The target was a DUF1659 domain-containing protein from Vagococcus.

Target sequence: MKQWESTSLEVYFDVEGETSPKKVSLRNVVQEPEEEAVKGLGQTLGTLSPEEQSYNSSVIVNKSRVL

Starting antibody Fv, numbered sequentially along each chain: VH: EVQLLESGGGLVQPGGSLRLSCAASGFTSDFYVETWVRQAPGKGLEWVSSIIVIEDYTYYADSVKGRFTISRDNSKNTLYLQMNSLRAEDTAVYYCAKLSLGPDTPHLQYLWGRGTLVTVSS VL: DIQMTQSPSSLSASVGDRVTITCRASQSINNYLNWYQQKPGKAPKLLIYAASSLQSGVPSRFSGSGSGTDFTLTISSLQPEDFATYYCQQLYSVPWTFGQGTKLEIK

Predicted structure:
Amino acid sequence: MKQWESTSLEVYFDVEGETSPKKVSLRNVVQEPEEEAVKGLGQTLGTLSPEEQSYNSSVIVNKSRVL
Amino acid sequence: EVQLLESGGGLVQPGGSLRLSCAASGFTSDFYVETWVRQAPGKGLEWVSSIIVIEDYTYYADSVKGRFTISRDNSKNTLYLQMNSLRAEDTAVYYCAKLSLGPDTPHLQYLWGRGTLVTVSS
Amino acid sequence: DIQMTQSPSSLSASVGDRVTITCRASQSINNYLNWYQQKPGKAPKLLIYAASSLQSGVPSRFSGSGSGTDFTLTISSLQPEDFATYYCQQLYSVPWTFGQGTKLEIK
Repeated sequence: MKQWESTSLEVYFDVEGETSPKKVSLRNVVQEPEEEAVKGLGQTLGTLSPEEQSYNSSVIVNKSRVL
Repeated sequence: EVQLLESGGGLVQPGGSLRLSCAASGFTSDFYVETWVRQAPGKGLEWVSSIIVIEDYTYYADSVKGRFTISRDNSKNTLYLQMNSLRAEDTAVYYCAKLSLGPDTPHLQYLWGRGTLVTVSS
Repeated sequence: DIQMTQSPSSLSASVGDRVTITCRASQSINNYLNWYQQKPGKAPKLLIYAASSLQSGVPSRFSGSGSGTDFTLTISSLQPEDFATYYCQQLYSVPWTFGQGTKLEIK
């Protein structure tokens, strides 16, 4: 039996002039967030970057305990 | 049930200073972006400043750059706006707004406080 | 800075009417647009994010559409509680500018 414990997001941005993507980790996310809400959050965070950053994607990370 | 509460508004002379605070009550989720928006009497909404909580990056409207400072106290989970060199055109209701993804809905939550009035006049 | 222009500035309508409010950006903002409702003496309330995504707790009679520069908020059948001022806001780049507002009044 699996018991959900937490969900987090790993939000990735492409940064112009850099060889690896930037990652921002967000905790205490609702279980099963809507796809559009995840994209909206990532896009909003991307627009607050200094410059030359674009939203790439998010990874939803679920943690469950097997009893 | 979740509320944002602004405080610190009031009457101040031109050139004076005020510090606004915004605290969350009843909240268990993290906020990711926190924002000040103001509204002059009888006028529309104006974005003032935002902070990305995890990266501590700050952004300001041109009209307030160099005079206002947005900050957080992470231990108190409280948002601040330090307003210096106040002018008559800064007179407005100041709202805080905070962006979250959780805990009660799979949608974005963009919560707003009730506002605090700042009046700058002689 | 990206300017946001709403039209109309004000609108009179009756309960049951279908209402359309438009918002135009001075440059493309993709779908990075929010719609807010504000009643007198109250804080704004988010209705729509990402141009078309309905916020939790907002009645389904509200809908948003558009991308690029032209956006529309539609109320399919007005209710008495919908008489308010509506604002759009672009979140494509700072400063995150608002439209000037549209006041929706009872006819």

All structures were modelled, and the effects on binding are estimates that have not been tested experimentally.

## VL Y32→L

As a result of VL Y32→L, in CDR-L1, predicted affinity increased. The tyrosine had rested against Q43 and T47 on the target's helix. The smaller leucine reached only Q43, and VH L99 also lost contact with target T44. These losses did not explain the gain, though a compact side chain may have fitted more easily beside the helix. This mutant became the running best.

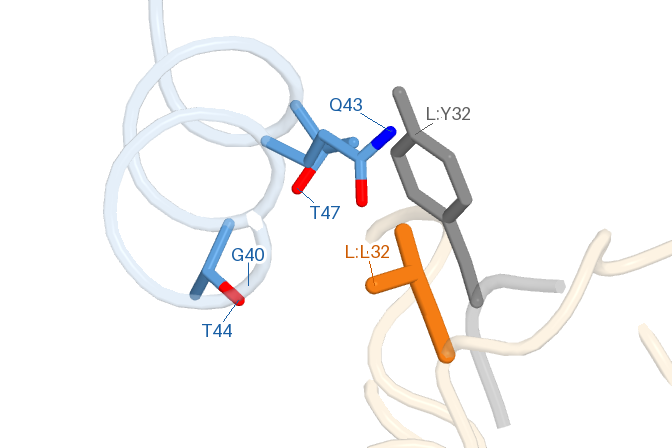
VL Y32→L beside target G40, Q43, T44 and T47, with the old side chain in gray, the new one in orange and target residues in blue. Each close-up shows one of several predicted models, with close polar atoms joined by dashes; the text goes by what most predictions agree on, which may be fewer bonds.

## VH G102→Y

When VH G102→Y was introduced into the running best, modelled binding declined sharply. This CDR-H3 glycine only grazed target V30, and tyrosine did no more despite its bulk. Its neighbour, VH L101, lost its packing against target V38. Glycine allows backbone shapes that other residues resist, and the loop may have needed one to seat that leucine. The glycine was kept.

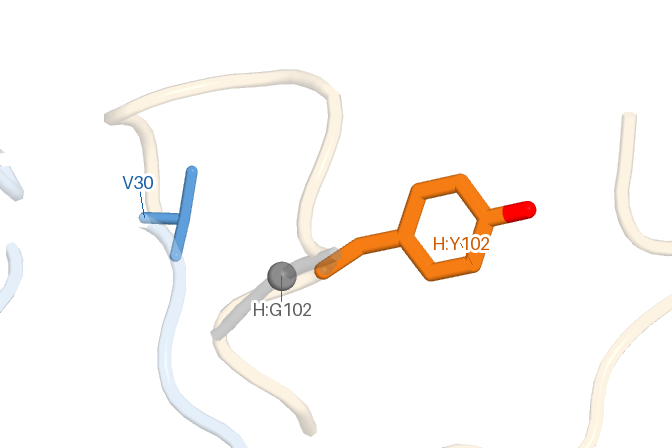
VH G102→Y near target V30.

## VH T105→V

With VH T105→V, also in CDR-H3, the binder was predicted to hold the target much less firmly. Threonine had brushed target V30, whereas valine made no lasting contact. VH H107 came away from target E34, and VH D30 lost its hydrogen bond to target N28, which gained a backbone hydrogen bond with VH T28 instead. Valine resembles threonine in shape but lacks the hydroxyl, so that group may have helped organize the loop. The substitution was dropped.

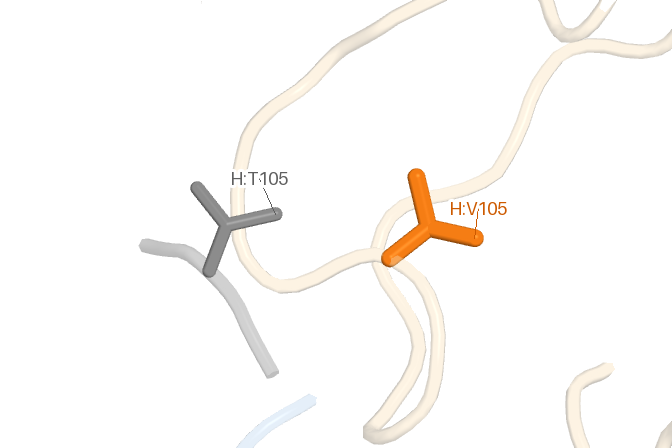
VH T105→V, with the old binder laid onto the new pose and no target residue close enough to be drawn.

## VH V33→L

Computed affinity following VH V33→L, in CDR-H1, was essentially unchanged. Both side chains packed against target L48, so either aliphatic residue seemed able to cover it. A hydrogen bond appeared between VL W96 and target T47 without any evident benefit. The running best kept its valine.

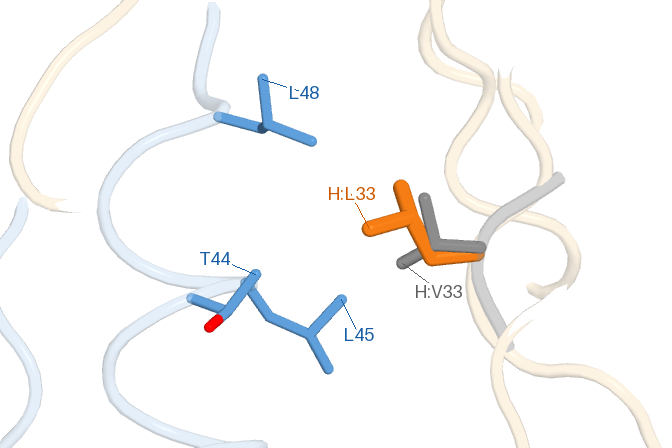
VH V33→L beside target T44, L45 and L48.

## VH S29→N

As a result of VH S29→N, predicted affinity stayed about level. This CDR-H1 serine had hardly reached target N28, while the longer asparagine hydrogen-bonded to that residue's backbone. Such a bond can be worth little when it merely replaces one to water, which may have been the case here. The substitution was not carried forward.

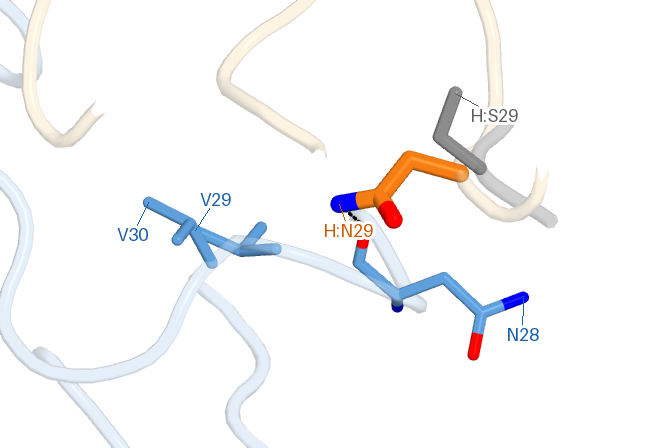
VH S29→N beside target N28, V29 and V30.

## VH L108→F

When VH L108→F was introduced into CDR-H3, predicted binding fell steeply. Leucine had lain against A37 and L41 on the target's helix, but phenylalanine retained only A37. VH P106 also lost target P33, and VH D30 lost both its packing and its hydrogen bond with target N28. The rigid ring probably fitted the helix surface poorly and shifted the binder as a whole. Leucine stayed.

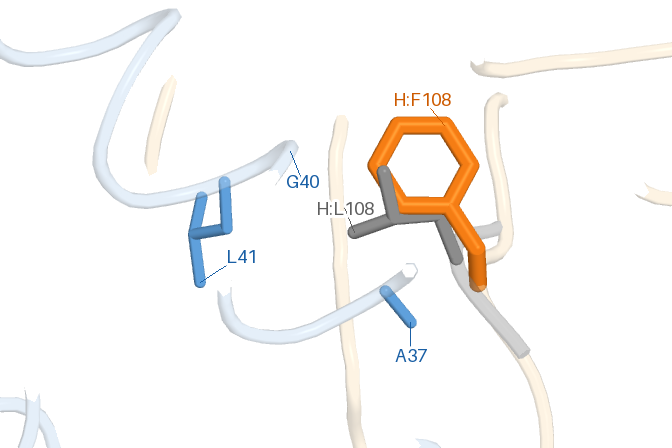
VH L108→F beside target A37, G40 and L41.

## VL W96→F

With VL W96→F, in CDR-L3, the modelled binder held the target less firmly. Tryptophan had spanned target T44 and L48, a helical turn apart, while phenylalanine touched only L48. The smaller ring apparently could not cover both, and it also lacked the indole NH that can donate a hydrogen bond. The running best kept tryptophan.

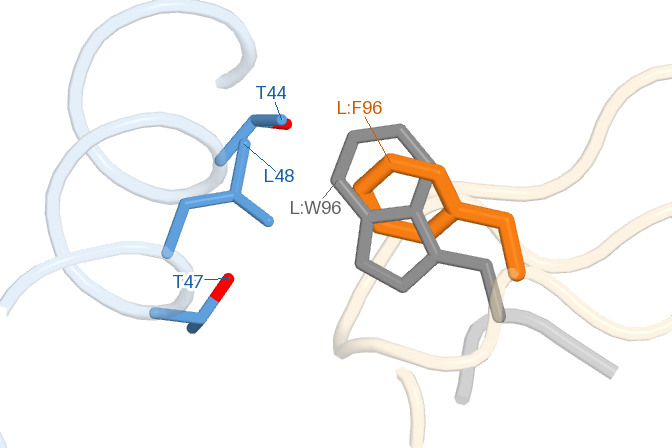
VL W96→F beside target T44, T47 and L48.

## VH I52→L and VL L91→Q

Predicted affinity following VH I52→L together with VL L91→Q turned out higher. In CDR-H2, isoleucine had packed against target L48 alone, and leucine, which branches farther from the backbone, reached L45 as well. In CDR-L3, the backbone hydrogen bond between VL L91 and target T47 disappeared, leaving glutamine in only light contact with target T44 and T47. Broader hydrophobic coverage was a plausible source of the gain, but neither substitution was tried alone. Both entered the running best.

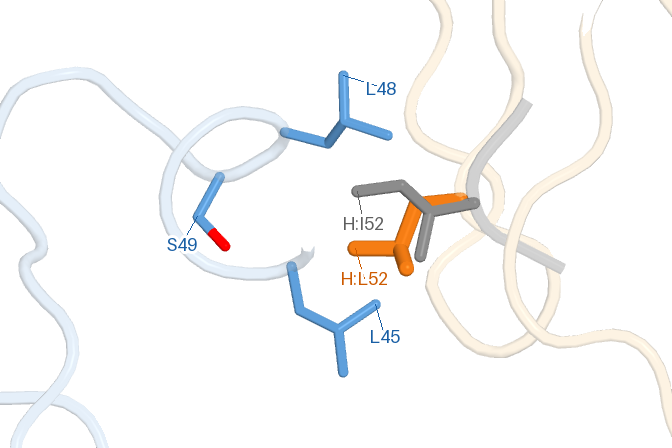
VH I52→L beside target L45, L48 and S49.

## VH I54→V

As a result of VH I54→V, in CDR-H2, expected affinity barely moved. Both residues packed against V24 on a strand of the target, which suggested that the extra carbon of isoleucine mattered little in this design. The running best retained isoleucine.

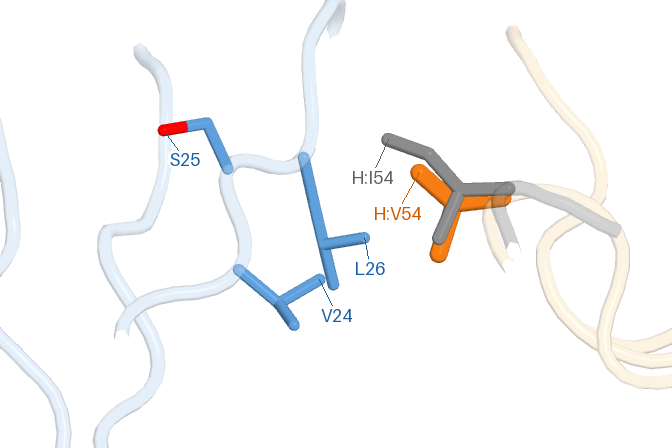
VH I54→V beside target V24, S25 and L26.

## VH P106→N

When VH P106→N was introduced into CDR-H3, modelled binding held steady. Like proline, asparagine packed against target P33 and E34 and kept the backbone-to-backbone hydrogen bond with E34. It added a hydrogen bond to the backbone of target E32, which may only have offset the loss of proline's rigidity. The substitution was not adopted.

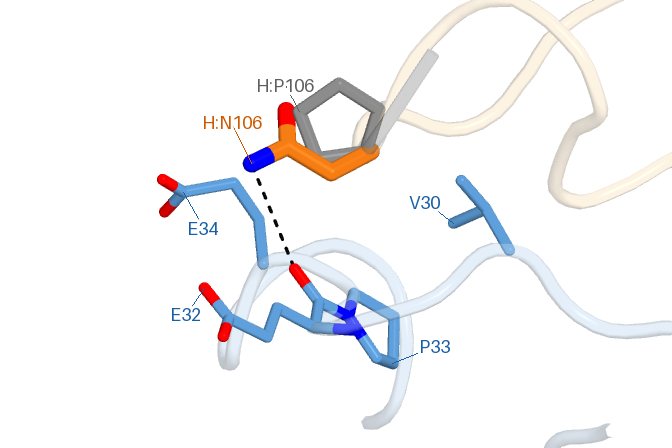
VH P106→N beside target V30, E32, P33 and E34.

## VH P106→F and VL Q91→N

With VH P106→F and VL Q91→N, the binder was predicted to hold the target far less firmly. Phenylalanine kept the backbone hydrogen bond to target E34 but lost proline's packing on P33 and E34. VH L101 came away from target P33 and V38, and VH D30 lost a salt bridge to target R27.

The asparagine formed a hydrogen bond to target T44 and a backbone one to T47, and VH L99 regained target T44, but these did not compensate. The bulky ring may have unseated CDR-H3, although the pairing left the cause uncertain. Neither substitution was kept.

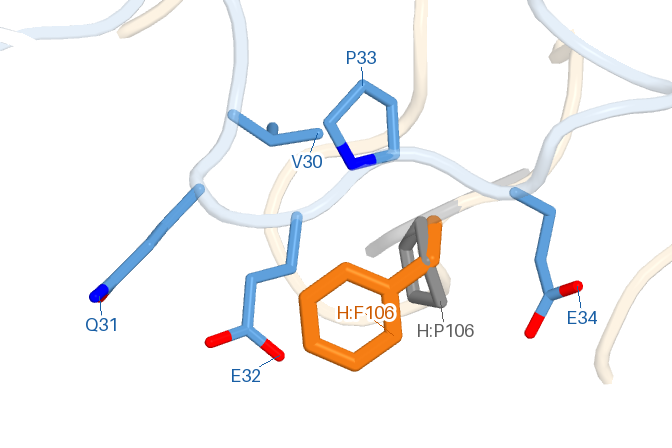
VH P106→F beside target V30, Q31, E32, P33 and E34.

## VH L52→H

Computed affinity following VH L52→H turned out higher. Histidine packed against target L45 and L48 just as leucine had, and the new contacts arose elsewhere in CDR-H2. VH I54 reached target L26, VH E55 packed against target V24, and VH Y57 hydrogen-bonded to target K22. The flat, partly polar ring may have let the loop settle closer to the target's strand while still covering the helix. This mutant became the running best.

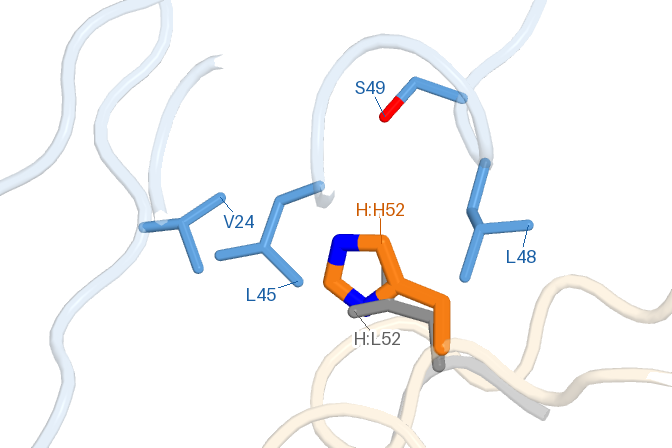
VH L52→H beside target V24, L45, L48 and S49.

## VH E55→W and VH Y57→S

As a result of VH E55→W and VH Y57→S, both in CDR-H2, predicted affinity dropped heavily. Tryptophan spread across target F13, K22, V24, S49 and P50, but could not replace glutamate's salt bridge to K22. Serine hydrogen-bonded to the backbone of target L48, giving up tyrosine's hydrogen bond to K22 and its packing on L48, S49 and P50. VH S50 also lost target L48.

The large new hydrophobic surface apparently did not make up for leaving the lysine without these polar partners and L48 less covered. The effects of the two substitutions could not be separated, and both were discarded.

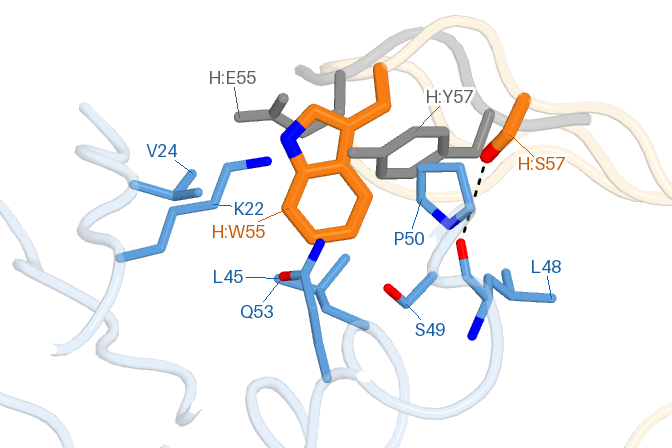
VH E55→W and VH Y57→S beside target K22, V24, L45, L48, S49, P50 and Q53.

## VL Q91→E

When VL Q91→E was introduced into the running best, predicted binding stayed much the same. Glutamine had only skimmed target T44 and T47, while glutamate hydrogen-bonded to T44. The cost of stripping water from a charged group may have cancelled the benefit. Glutamine remained.

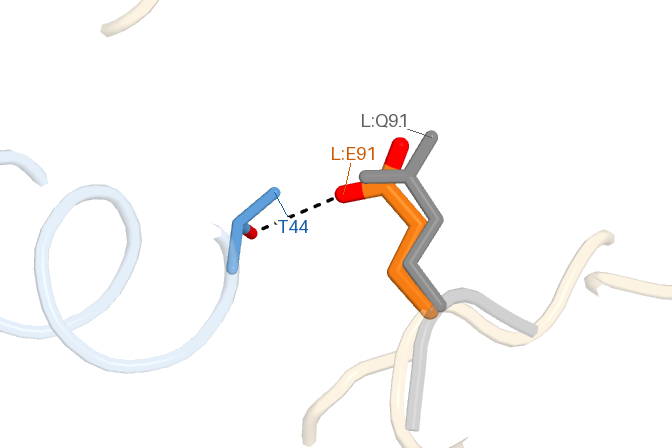
VL Q91→E near target T44.

## VH H107→Y

With VH H107→Y, in CDR-H3, the modelled binder held the target about as firmly. Either ring packed against target E34, and the larger tyrosine found no further partner. The running best kept histidine.

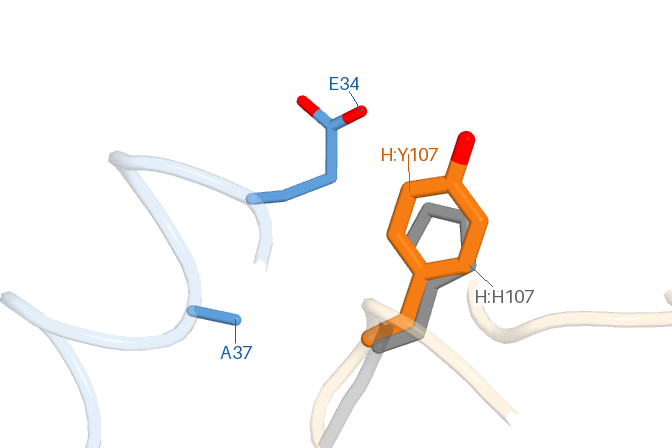
VH H107→Y beside target E34 and A37.

## Final design and what the target favored

The overall best carried VL Y32→L, VL L91→Q and VH I52→H, the last reached by way of leucine. It was predicted to bind far better than the starting design, with a confidently modelled interface.

Final sequence: VH: EVQLLESGGGLVQPGGSLRLSCAASGFTSDFYVETWVRQAPGKGLEWVSSIHVIEDYTYYADSVKGRFTISRDNSKNTLYLQMNSLRAEDTAVYYCAKLSLGPDTPHLQYLWGRGTLVTVSS VL: DIQMTQSPSSLSASVGDRVTITCRASQSINNLLNWYQQKPGKAPKLLIYAASSLQSGVPSRFSGSGSGTDFTLTISSLQPEDFATYYCQQQYSVPWTFGQGTKLEIK

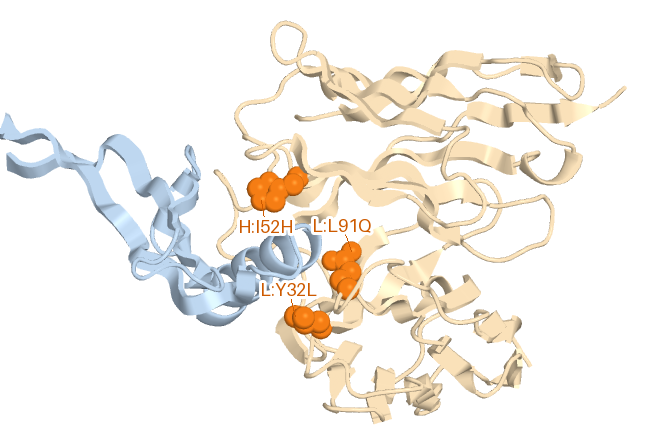
The final complex, with the target in pale blue, the binder in pale orange and the side chains that differ from the start as orange spheres.

The predictions favored close-fitting, mostly hydrophobic coverage of the target's helix from A37 to L48. VH L101 and VH L108 covered target A37 and L41, with VH Y32 and VH L99 also meeting L41. Around target L48, the preferred residues were tryptophan at VL 96, histidine at VH 52 and valine or leucine at VH 33, supported by VH Y57 and VH Y59. Beside target Q43, leucine was favored over tyrosine at VL 32.

Away from the helix, the favored designs paired VH E55 and VH Y57 with target K22, VH D30 with target R27 and N28, and an aliphatic residue at VH 54 with target V24. CDR-H3 made backbone hydrogen bonds to target V30 and E34, and seemed to need glycine at VH 102 and threonine at VH 105, while accepting proline or asparagine at VH 106.

The models argued against aromatic rings at VH 102 and VH 108, and possibly VH 106, although VH 107 tolerated either ring tried. They also disfavored shrinking VL W96 or replacing both partners of target K22 together. Extra hydrogen bonds from VH 29, VH 106 or VL 91 brought no predicted gain on their own.